The starting design is a 122-residue nanobody set against a lipoate–protein ligase from the TACK group of archaea, or possibly just one domain of that enzyme. The structures and outcomes described here are all predictions from a structural model, plausible but unverified by experiment.

Target sequence: MKVIRSKAGKTLEIRLELDGNLIKEVEISGDFMVFPSDAIEELERKLKGRALGEHEGVVREVLRKAELVGITEDDIIDAIWDVAGS

Starting nanobody: QVQLVESGGGSVQAGGSLRLSCAASGSINSIYTTGWYRQAPGKQRELVAAIYNPVGPFYADFVKGRFTISRDNAKNTVYLQMNSLKPEDTAVYYCKALASPSDSASAYGRYWGQGTQVTVSS

Here is the predicted structure of the unmutated complex.
Amino acid sequence: MKVIRSKAGKTLEIRLELDGNLIKEVEISGDFMVFPSDAIEELERKLKGRALGEHEGVVREVLRKAELVGITEDDIIDAIWDVAGS
Amino acid sequence: QVQLVESGGGSVQAGGSLRLSCAASGSINSIYTTGWYRQAPGKQRELVAAIYNPVGPFYADFVKGRFTISRDNAKNTVYLQMNSLKPEDTAVYYCKALASPSDSASAYGRYWGQGTQVTVSS
């Protein structure tokens, strides 16, 4: 798990389990806000089974219909890359 | 204050090769990932390849083994070797890095290069 601080001072926490290049599990949390409130759960569900790299498109697709406060789509995308490269 | 500078773009005939370079400079503690993206006219920017540890590298499906991403850590430079180029590879290629700057309290920053044009003629 990694904790990442956004430019707005909000935290973004990522727990990532990989099976090779595939995302086995991902948990995305922090003190940011999202509307609708289940958008992050939907994102976590849709990321399972995807290859790293594919997560960029998945994040943008799922969160296009959502509003994030405190973090951005890029923050989530980049945090997944960061955790995977640790 | 991290800067990325791309080079190596140009014009080639279909089937040809080019090697792109992305040199990182400035106040750098670490670089977590470096990726190459491309944008053709009228299209959205798309990920081509990324290098990260311990799992990487990643290649987009359209690469189909034609491109190879590599890193020279001593020079803070990432390369994209592009072989068997096709006209559909014509685009501006951008380098992106996630890096921890040494002159900032931020955990990491997101940095983009200016882009380098690749043109592949039929």

Residues are numbered sequentially along each chain, not by an antibody scheme. The binder sits mostly on the target's helices, with Thr33 of CDR1, framework Leu47, and Ala50 and Tyr52 of CDR2 gathered around target Trp81. To one side, binder Phe58 rests on target Leu52 and Gly53, and binder Tyr37 hydrogen-bonds to target Glu56. To the other, CDR3 meets an acidic patch, where its Lys96 and Arg110 both form salt bridges with target Asp78. Each candidate is made from the best design so far, the parent sequence, and is compared with it.

The first candidate is Y52D, which replaces a CDR2 tyrosine lying against target Leu52, Trp81, Ala84 and Gly85. The modelled interaction gets weaker, and the swap is dropped. No reliable pose emerges, but a short, charged aspartate is probably a poor partner for this largely nonpolar surface.

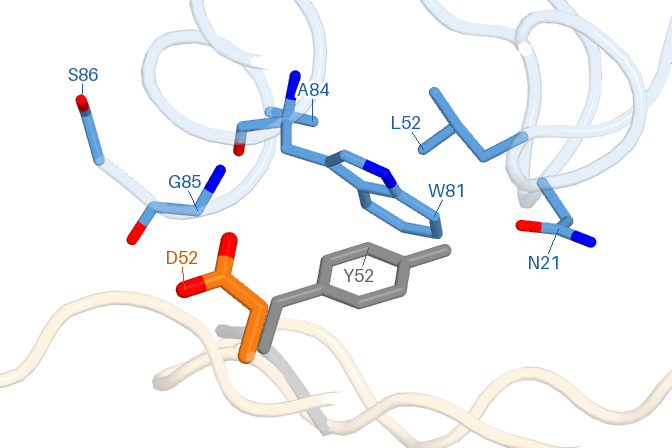
Y52D laid onto the parent's pose near target Leu52, Trp81, Ala84 and Gly85, with the old side chain in gray, the new one in orange and target residues in blue. Here and below, any dashes link polar atoms that lie close in one sampled model; the description keeps to bonds found in a majority of the models.

K96N changes the CDR3 lysine that pairs with target Asp78. Computed binding goes down, so the lysine stays. The model cannot place this variant with confidence. Asparagine is neutral and shorter than lysine, which makes loss of the salt bridge the likely cost.

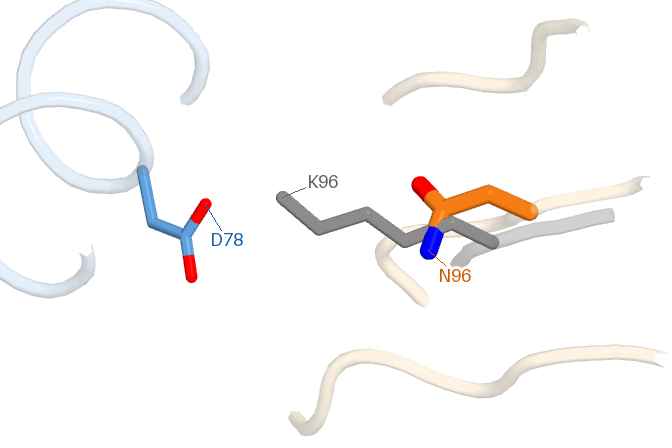
The K96N swap beside target Asp78.

In A50Y, a small CDR2 alanine touching target Trp81 becomes an aromatic residue. This is expected to hurt, and the parent sequence is retained. Without a dependable structure the cause is a guess, but there may be too little room for a ring so close to the tryptophan.

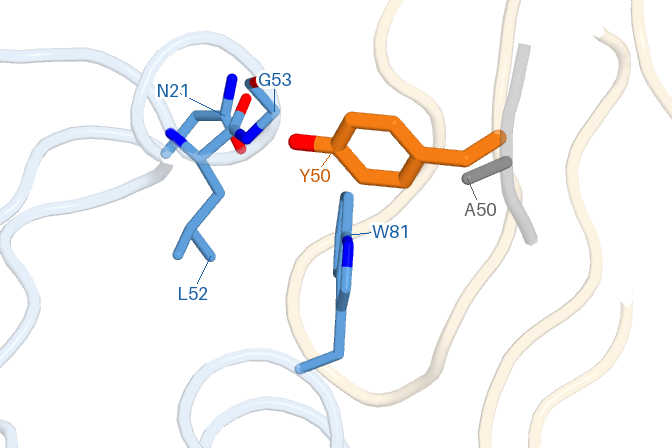
A50Y with target Asn21, Leu52, Gly53 and Trp81.

K96T puts threonine in place of the lysine bridging to target Asp78. The result is a weaker modelled interaction with an uncertain pose, and the swap is discarded. Two short, neutral replacements have now fared alike, suggesting that this position needs lysine's charge, its reach, or both.

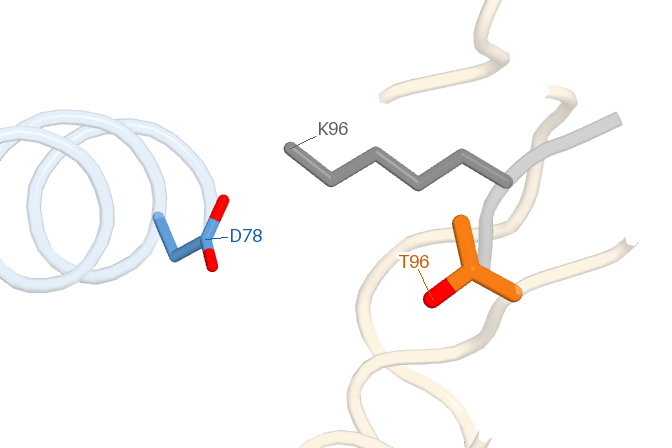
Target Asp78 next to the binder's K96T swap.

Next comes F58K, at the CDR2 phenylalanine that covers target Leu52 and Gly53. Computed binding falls, and phenylalanine is kept. The new contacts cannot be read reliably. Glycine leaves the target's backbone accessible to a flat ring, and a flexible, charged lysine probably covers such a surface less well.

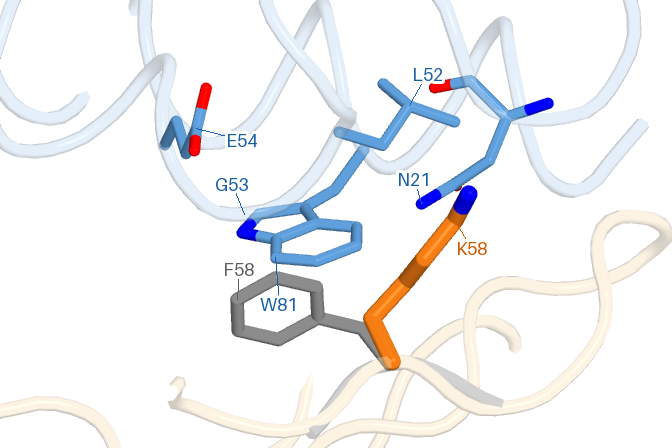
F58K overlaid on the parent's pose, with target Leu52, Gly53, Glu54 and Trp81.

A50V adds two methyl groups to the alanine that meets target Trp81. Predicted binding is about the same, so the parent sequence stays as it is. Valine touches that same tryptophan, and its extra bulk seems to be accommodated without finding a new partner.

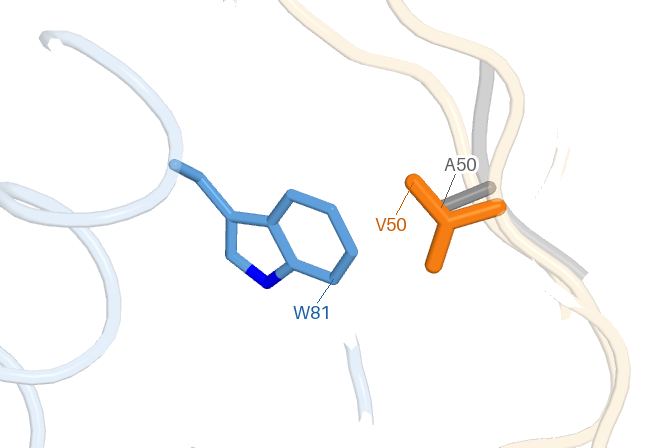
The A50V swap beside target Trp81.

With A50I, the same alanine against target Trp81 becomes a side chain one carbon larger than valine. The modelled interaction weakens, no convincing pose is found, and alanine remains. Taken together, the swaps here suggest a size limit: alanine and valine fit, while isoleucine and tyrosine probably crowd the site.

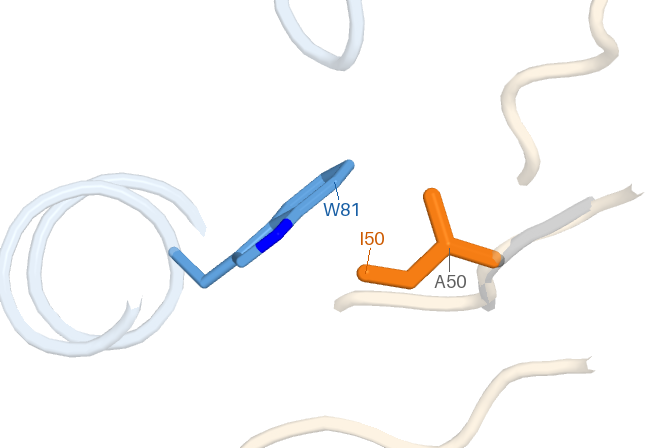
A50I placed on the parent's pose next to target Trp81.

Y108K exchanges a CDR3 tyrosine that leans on target Ile4 for a lysine. Computed binding goes up, and this candidate becomes the parent sequence. Binder Lys108 forms a salt bridge with target Asp82, although it also comes near the positive charge of target Lys2. The new pairing apparently outweighs both that repulsion and the lost nonpolar contact.

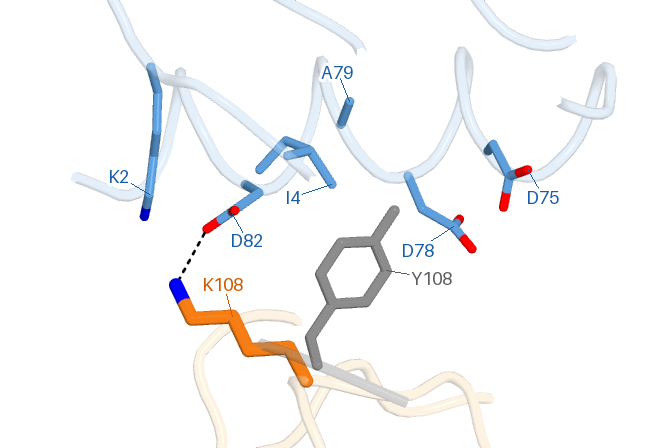
Y108K among target Lys2, Ile4, Asp78 and Asp82.

Two swaps arrive together in T33V and R110W. In the parent sequence, binder Thr33 touches target Trp81, while binder Arg110 forms salt bridges with target Asp75 and Asp78 and lies against Asp74, hydrogen-bonding to its backbone. The pair is expected to help, and both are carried forward.

Val33 keeps the contact with target Trp81, and Trp110 settles against target Asp78 and Trp81. Nearby, binder Leu98 shifts from target Asp78 to Asp82, binder Val55 picks up target Gly20, and binder Tyr52 loses a hydrogen bond to target Asn21. A more nonpolar enclosure for Trp81 may repay the lost salt bridges, though neither swap can be credited alone.

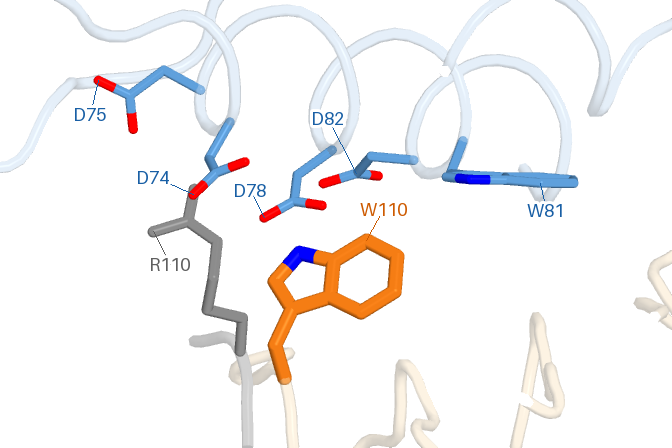
R110W with target Asp74, Asp75, Asp78, Trp81 and Asp82.

Another candidate combines V33K, at the valine touching target Trp81, with F58L, at the ring that now spans target Leu52, Gly53 and Glu54. Computed binding drops sharply, and neither swap is kept. There is no trustworthy pose to inspect. Putting a charge into the cluster around Trp81 could be costly, as could removing the flat ring, and this candidate cannot separate the two.

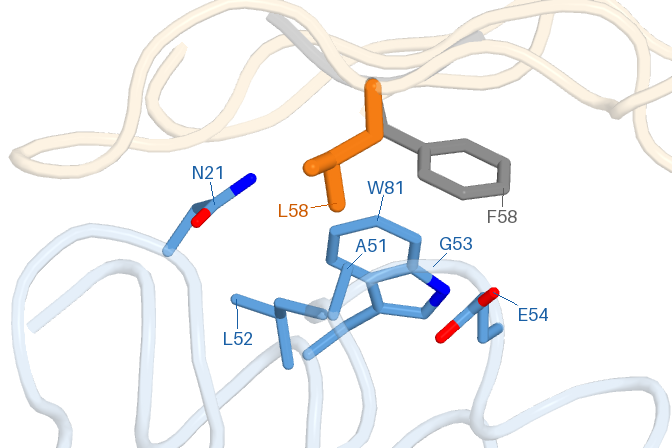
F58L superimposed on the parent's pose near target Leu52, Gly53, Glu54 and Trp81.

W110H substitutes histidine for the CDR3 tryptophan lying on target Asp78 and Trp81. The modelled interaction gets much weaker, so tryptophan stays. The variant's placement is uncertain, but histidine is smaller and more polar, and is usually uncharged. It probably supplies neither tryptophan's broad surface nor the salt bridges that arginine made here.

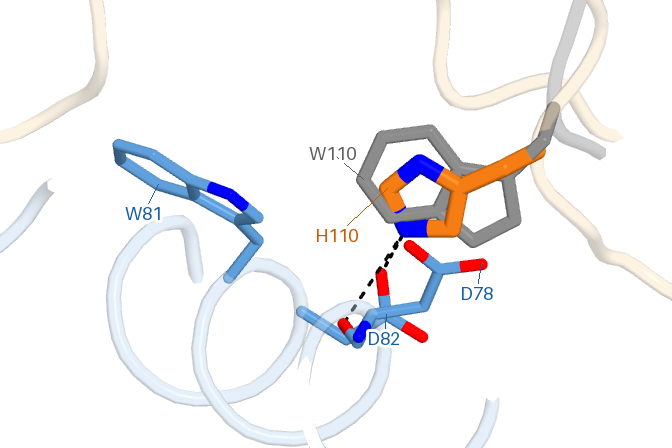
W110H alongside target Asp78, Trp81 and Asp82.

F58I changes only the phenylalanine over target Leu52, Gly53 and Glu54. It is expected to hurt badly and is set aside, with no well-defined complex predicted. Since isoleucine is also hydrophobic, greasiness alone seems insufficient here. A need for a flat aromatic face would fit the lysine and leucine candidates too.

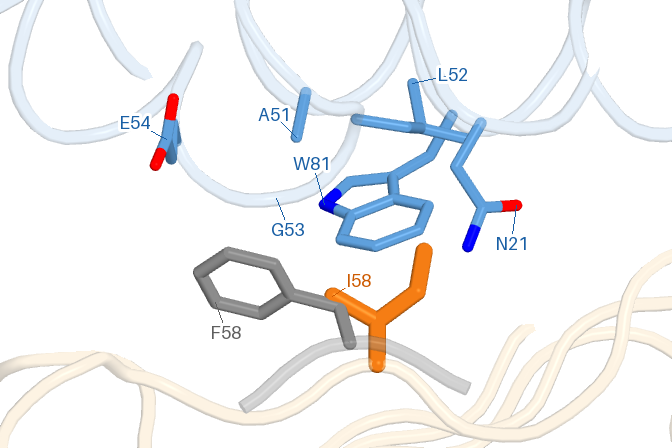
The F58I swap with target Ala51, Leu52, Gly53 and Glu54.

G56I gives a side chain to a CDR2 glycine that has no lasting contact with the target. The modelled interaction gets stronger, and the swap joins the parent sequence. Ile56 has no consistent target partner at this stage either, and binder Val55 loses its contacts with target Gly20 and Asn21. The contacts do not explain the gain, though replacing a flexible glycine might restrict the loop's shape.

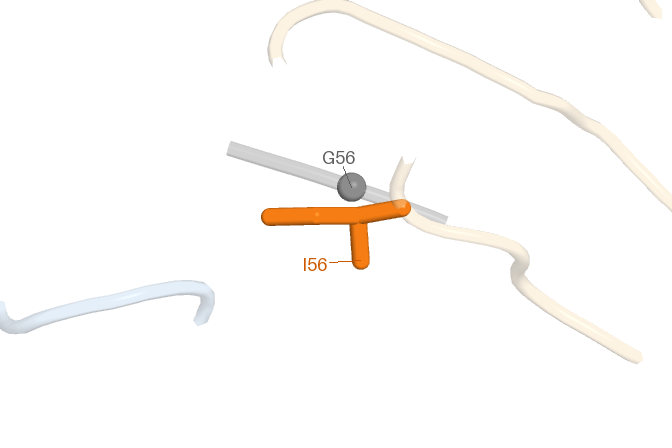
G56I, with no target residue close enough to be drawn.

In CDR3, P101L replaces a proline that does not regularly touch the target. Computed binding rises, and the leucine is carried forward. It makes no persistent contact of its own, so any explanation, such as a change in how the loop bends, is speculative.

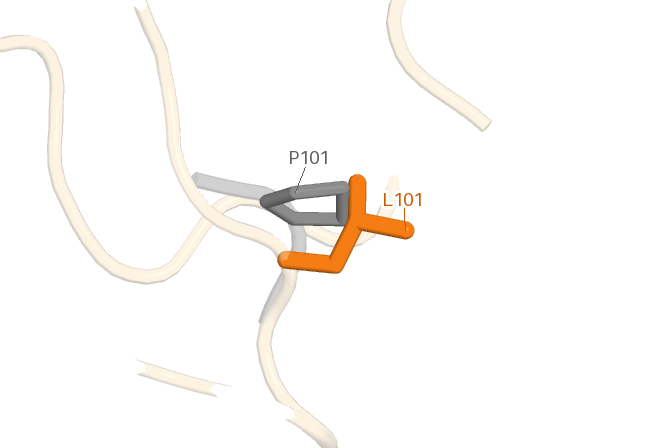
The P101L swap, with no target residue near enough to show.

L98F puts an aromatic ring in place of the CDR3 leucine resting on target Asp82. Predicted binding goes down steeply, and leucine is retained. Phe98 still touches Asp82, and binder Phe58 picks up a contact with target Leu52, but binder Lys108 loses a hydrogen bond to the Asp82 backbone. The larger ring may disturb how CDR3 sits, although these modest shifts hardly account for so large a drop.

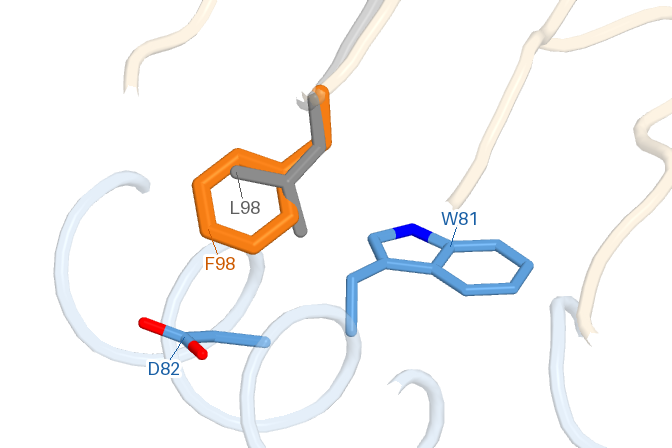
L98F next to target Trp81 and Asp82.

S102R introduces arginine at a CDR3 serine with no stable target contact. The modelled interaction is essentially unchanged, and the swap is not adopted. Arginine finds no steady partner either, which suggests that extra positive charge does little unless it reaches one of the target's acidic groups.

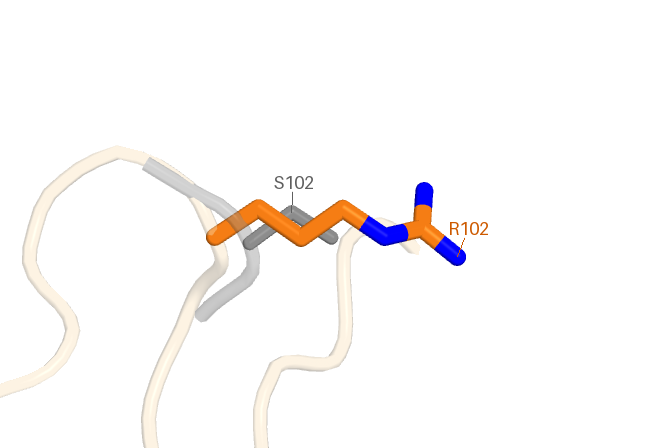
S102R, with no target residue within drawing range.

One candidate bundles A50G, Y52P, K96L and W110R. Beforehand, binder Ala50 touches target Trp81, binder Tyr52 lies on target Leu52 and Trp81, binder Lys96 pairs with target Asp78, and binder Trp110 covers Asp78 and Trp81. Computed binding is far lower, and the whole set is dropped.

The model offers no firm pose. Three of the swaps alter the surroundings of target Trp81, and the other removes a charge that earlier candidates suggest is valuable. Any of them could contribute, and their shares are unknown.

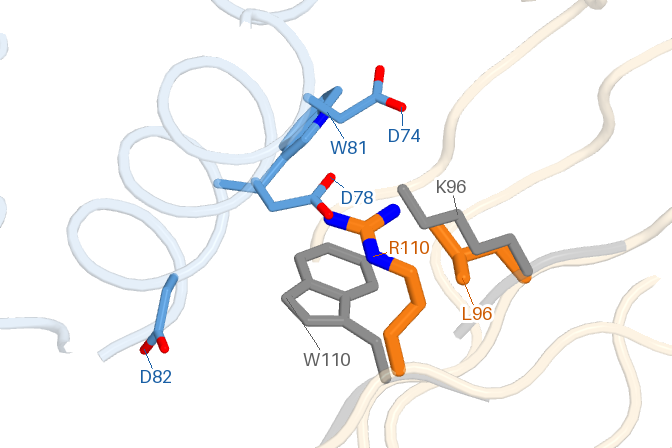
W110R and K96L laid onto the parent's pose, with target Asp74, Asp78, Trp81 and Asp82.

A different bundle holds Y52V, P57I, F58Y and G109E. In the parent sequence, binder Tyr52 touches target Leu52 and Trp81, binder Phe58 touches target Gly53 and Glu54, and binder Pro57 and Gly109 have no regular target partners. Together the swaps make the modelled interaction stronger, and all four are kept.

Val52 now meets target Trp81 and Ala84, Tyr58 spans target Leu52, Gly53 and Glu54, and Ile57 and Glu109 make no sustained contact. Binder Leu47 also regains target Trp81, and binder Ile56 reaches target Leu52, while binder Lys108 gives up a hydrogen bond to target Ser86. A smaller nonpolar residue at 52 and a preserved ring at 58 may let CDR2 settle more snugly, but no single swap is shown to be responsible.

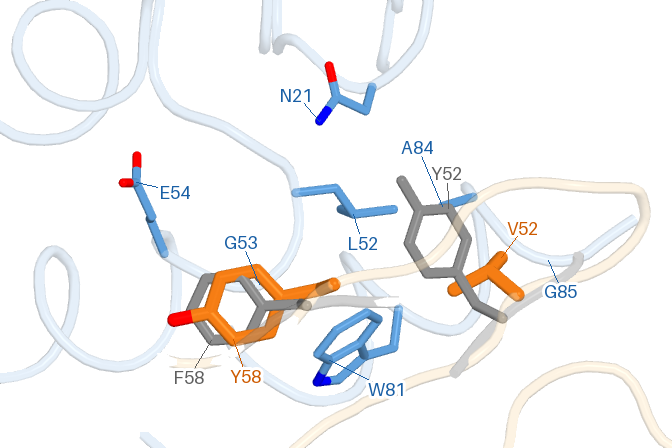
Y52V and F58Y with target Leu52, Gly53, Glu54, Trp81 and Ala84.

That candidate is the best design overall, with a confidently modelled interface and predicted binding far stronger than at the start. It carries T33V, Y52V, G56I, P57I, F58Y, P101L, Y108K, G109E and R110W.

Final nanobody: QVQLVESGGGSVQAGGSLRLSCAASGSINSIYVTGWYRQAPGKQRELVAAIVNPVIIYYADFVKGRFTISRDNAKNTVYLQMNSLKPEDTAVYYCKALASLSDSASAKEWYWGQGTQVTVSS

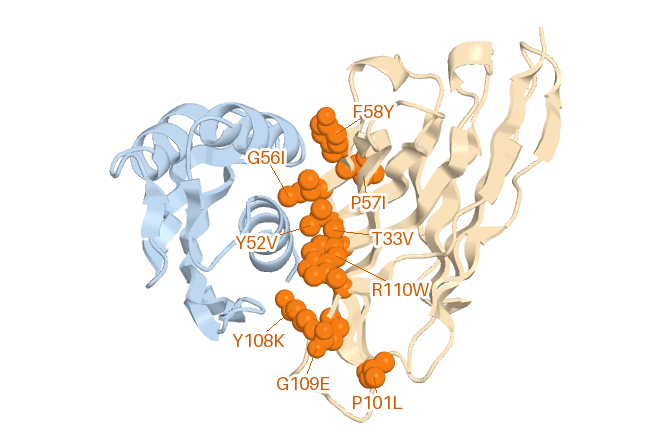
The whole final complex, with the target in pale blue, the binder in pale orange and side chains that differ from the start as orange spheres.

Against this target, the predictions favor a close-fitting nonpolar surround for Trp81, supplied by binder Val33, Leu47, Ala50, Val52 and Trp110. Position 50 does best kept small, 52 accepts tyrosine or, alongside other swaps, valine, and 110 strongly prefers tryptophan to histidine. Beside this cluster, they favor an aromatic ring at binder position 58 over target Leu52, Gly53 and Glu54. Binder Ile56 ends up against target Asn21 and Leu52, while the hydrogen bond from binder Tyr37 to target Glu56 is retained but untested.

Along the target's acidic helix, the predictions favor well-placed lysines: binder Lys96 for Asp78 and Lys108 for Asp82, with leucine at 98. Loop positions without direct contact, such as binder 101, can matter too, for reasons that remain unclear. The changes to avoid in the binder, by these predictions, are anything larger than valine at 50, aspartate at 52, a nonaromatic residue at 58, a neutral one at 96 and a bulky ring at 98.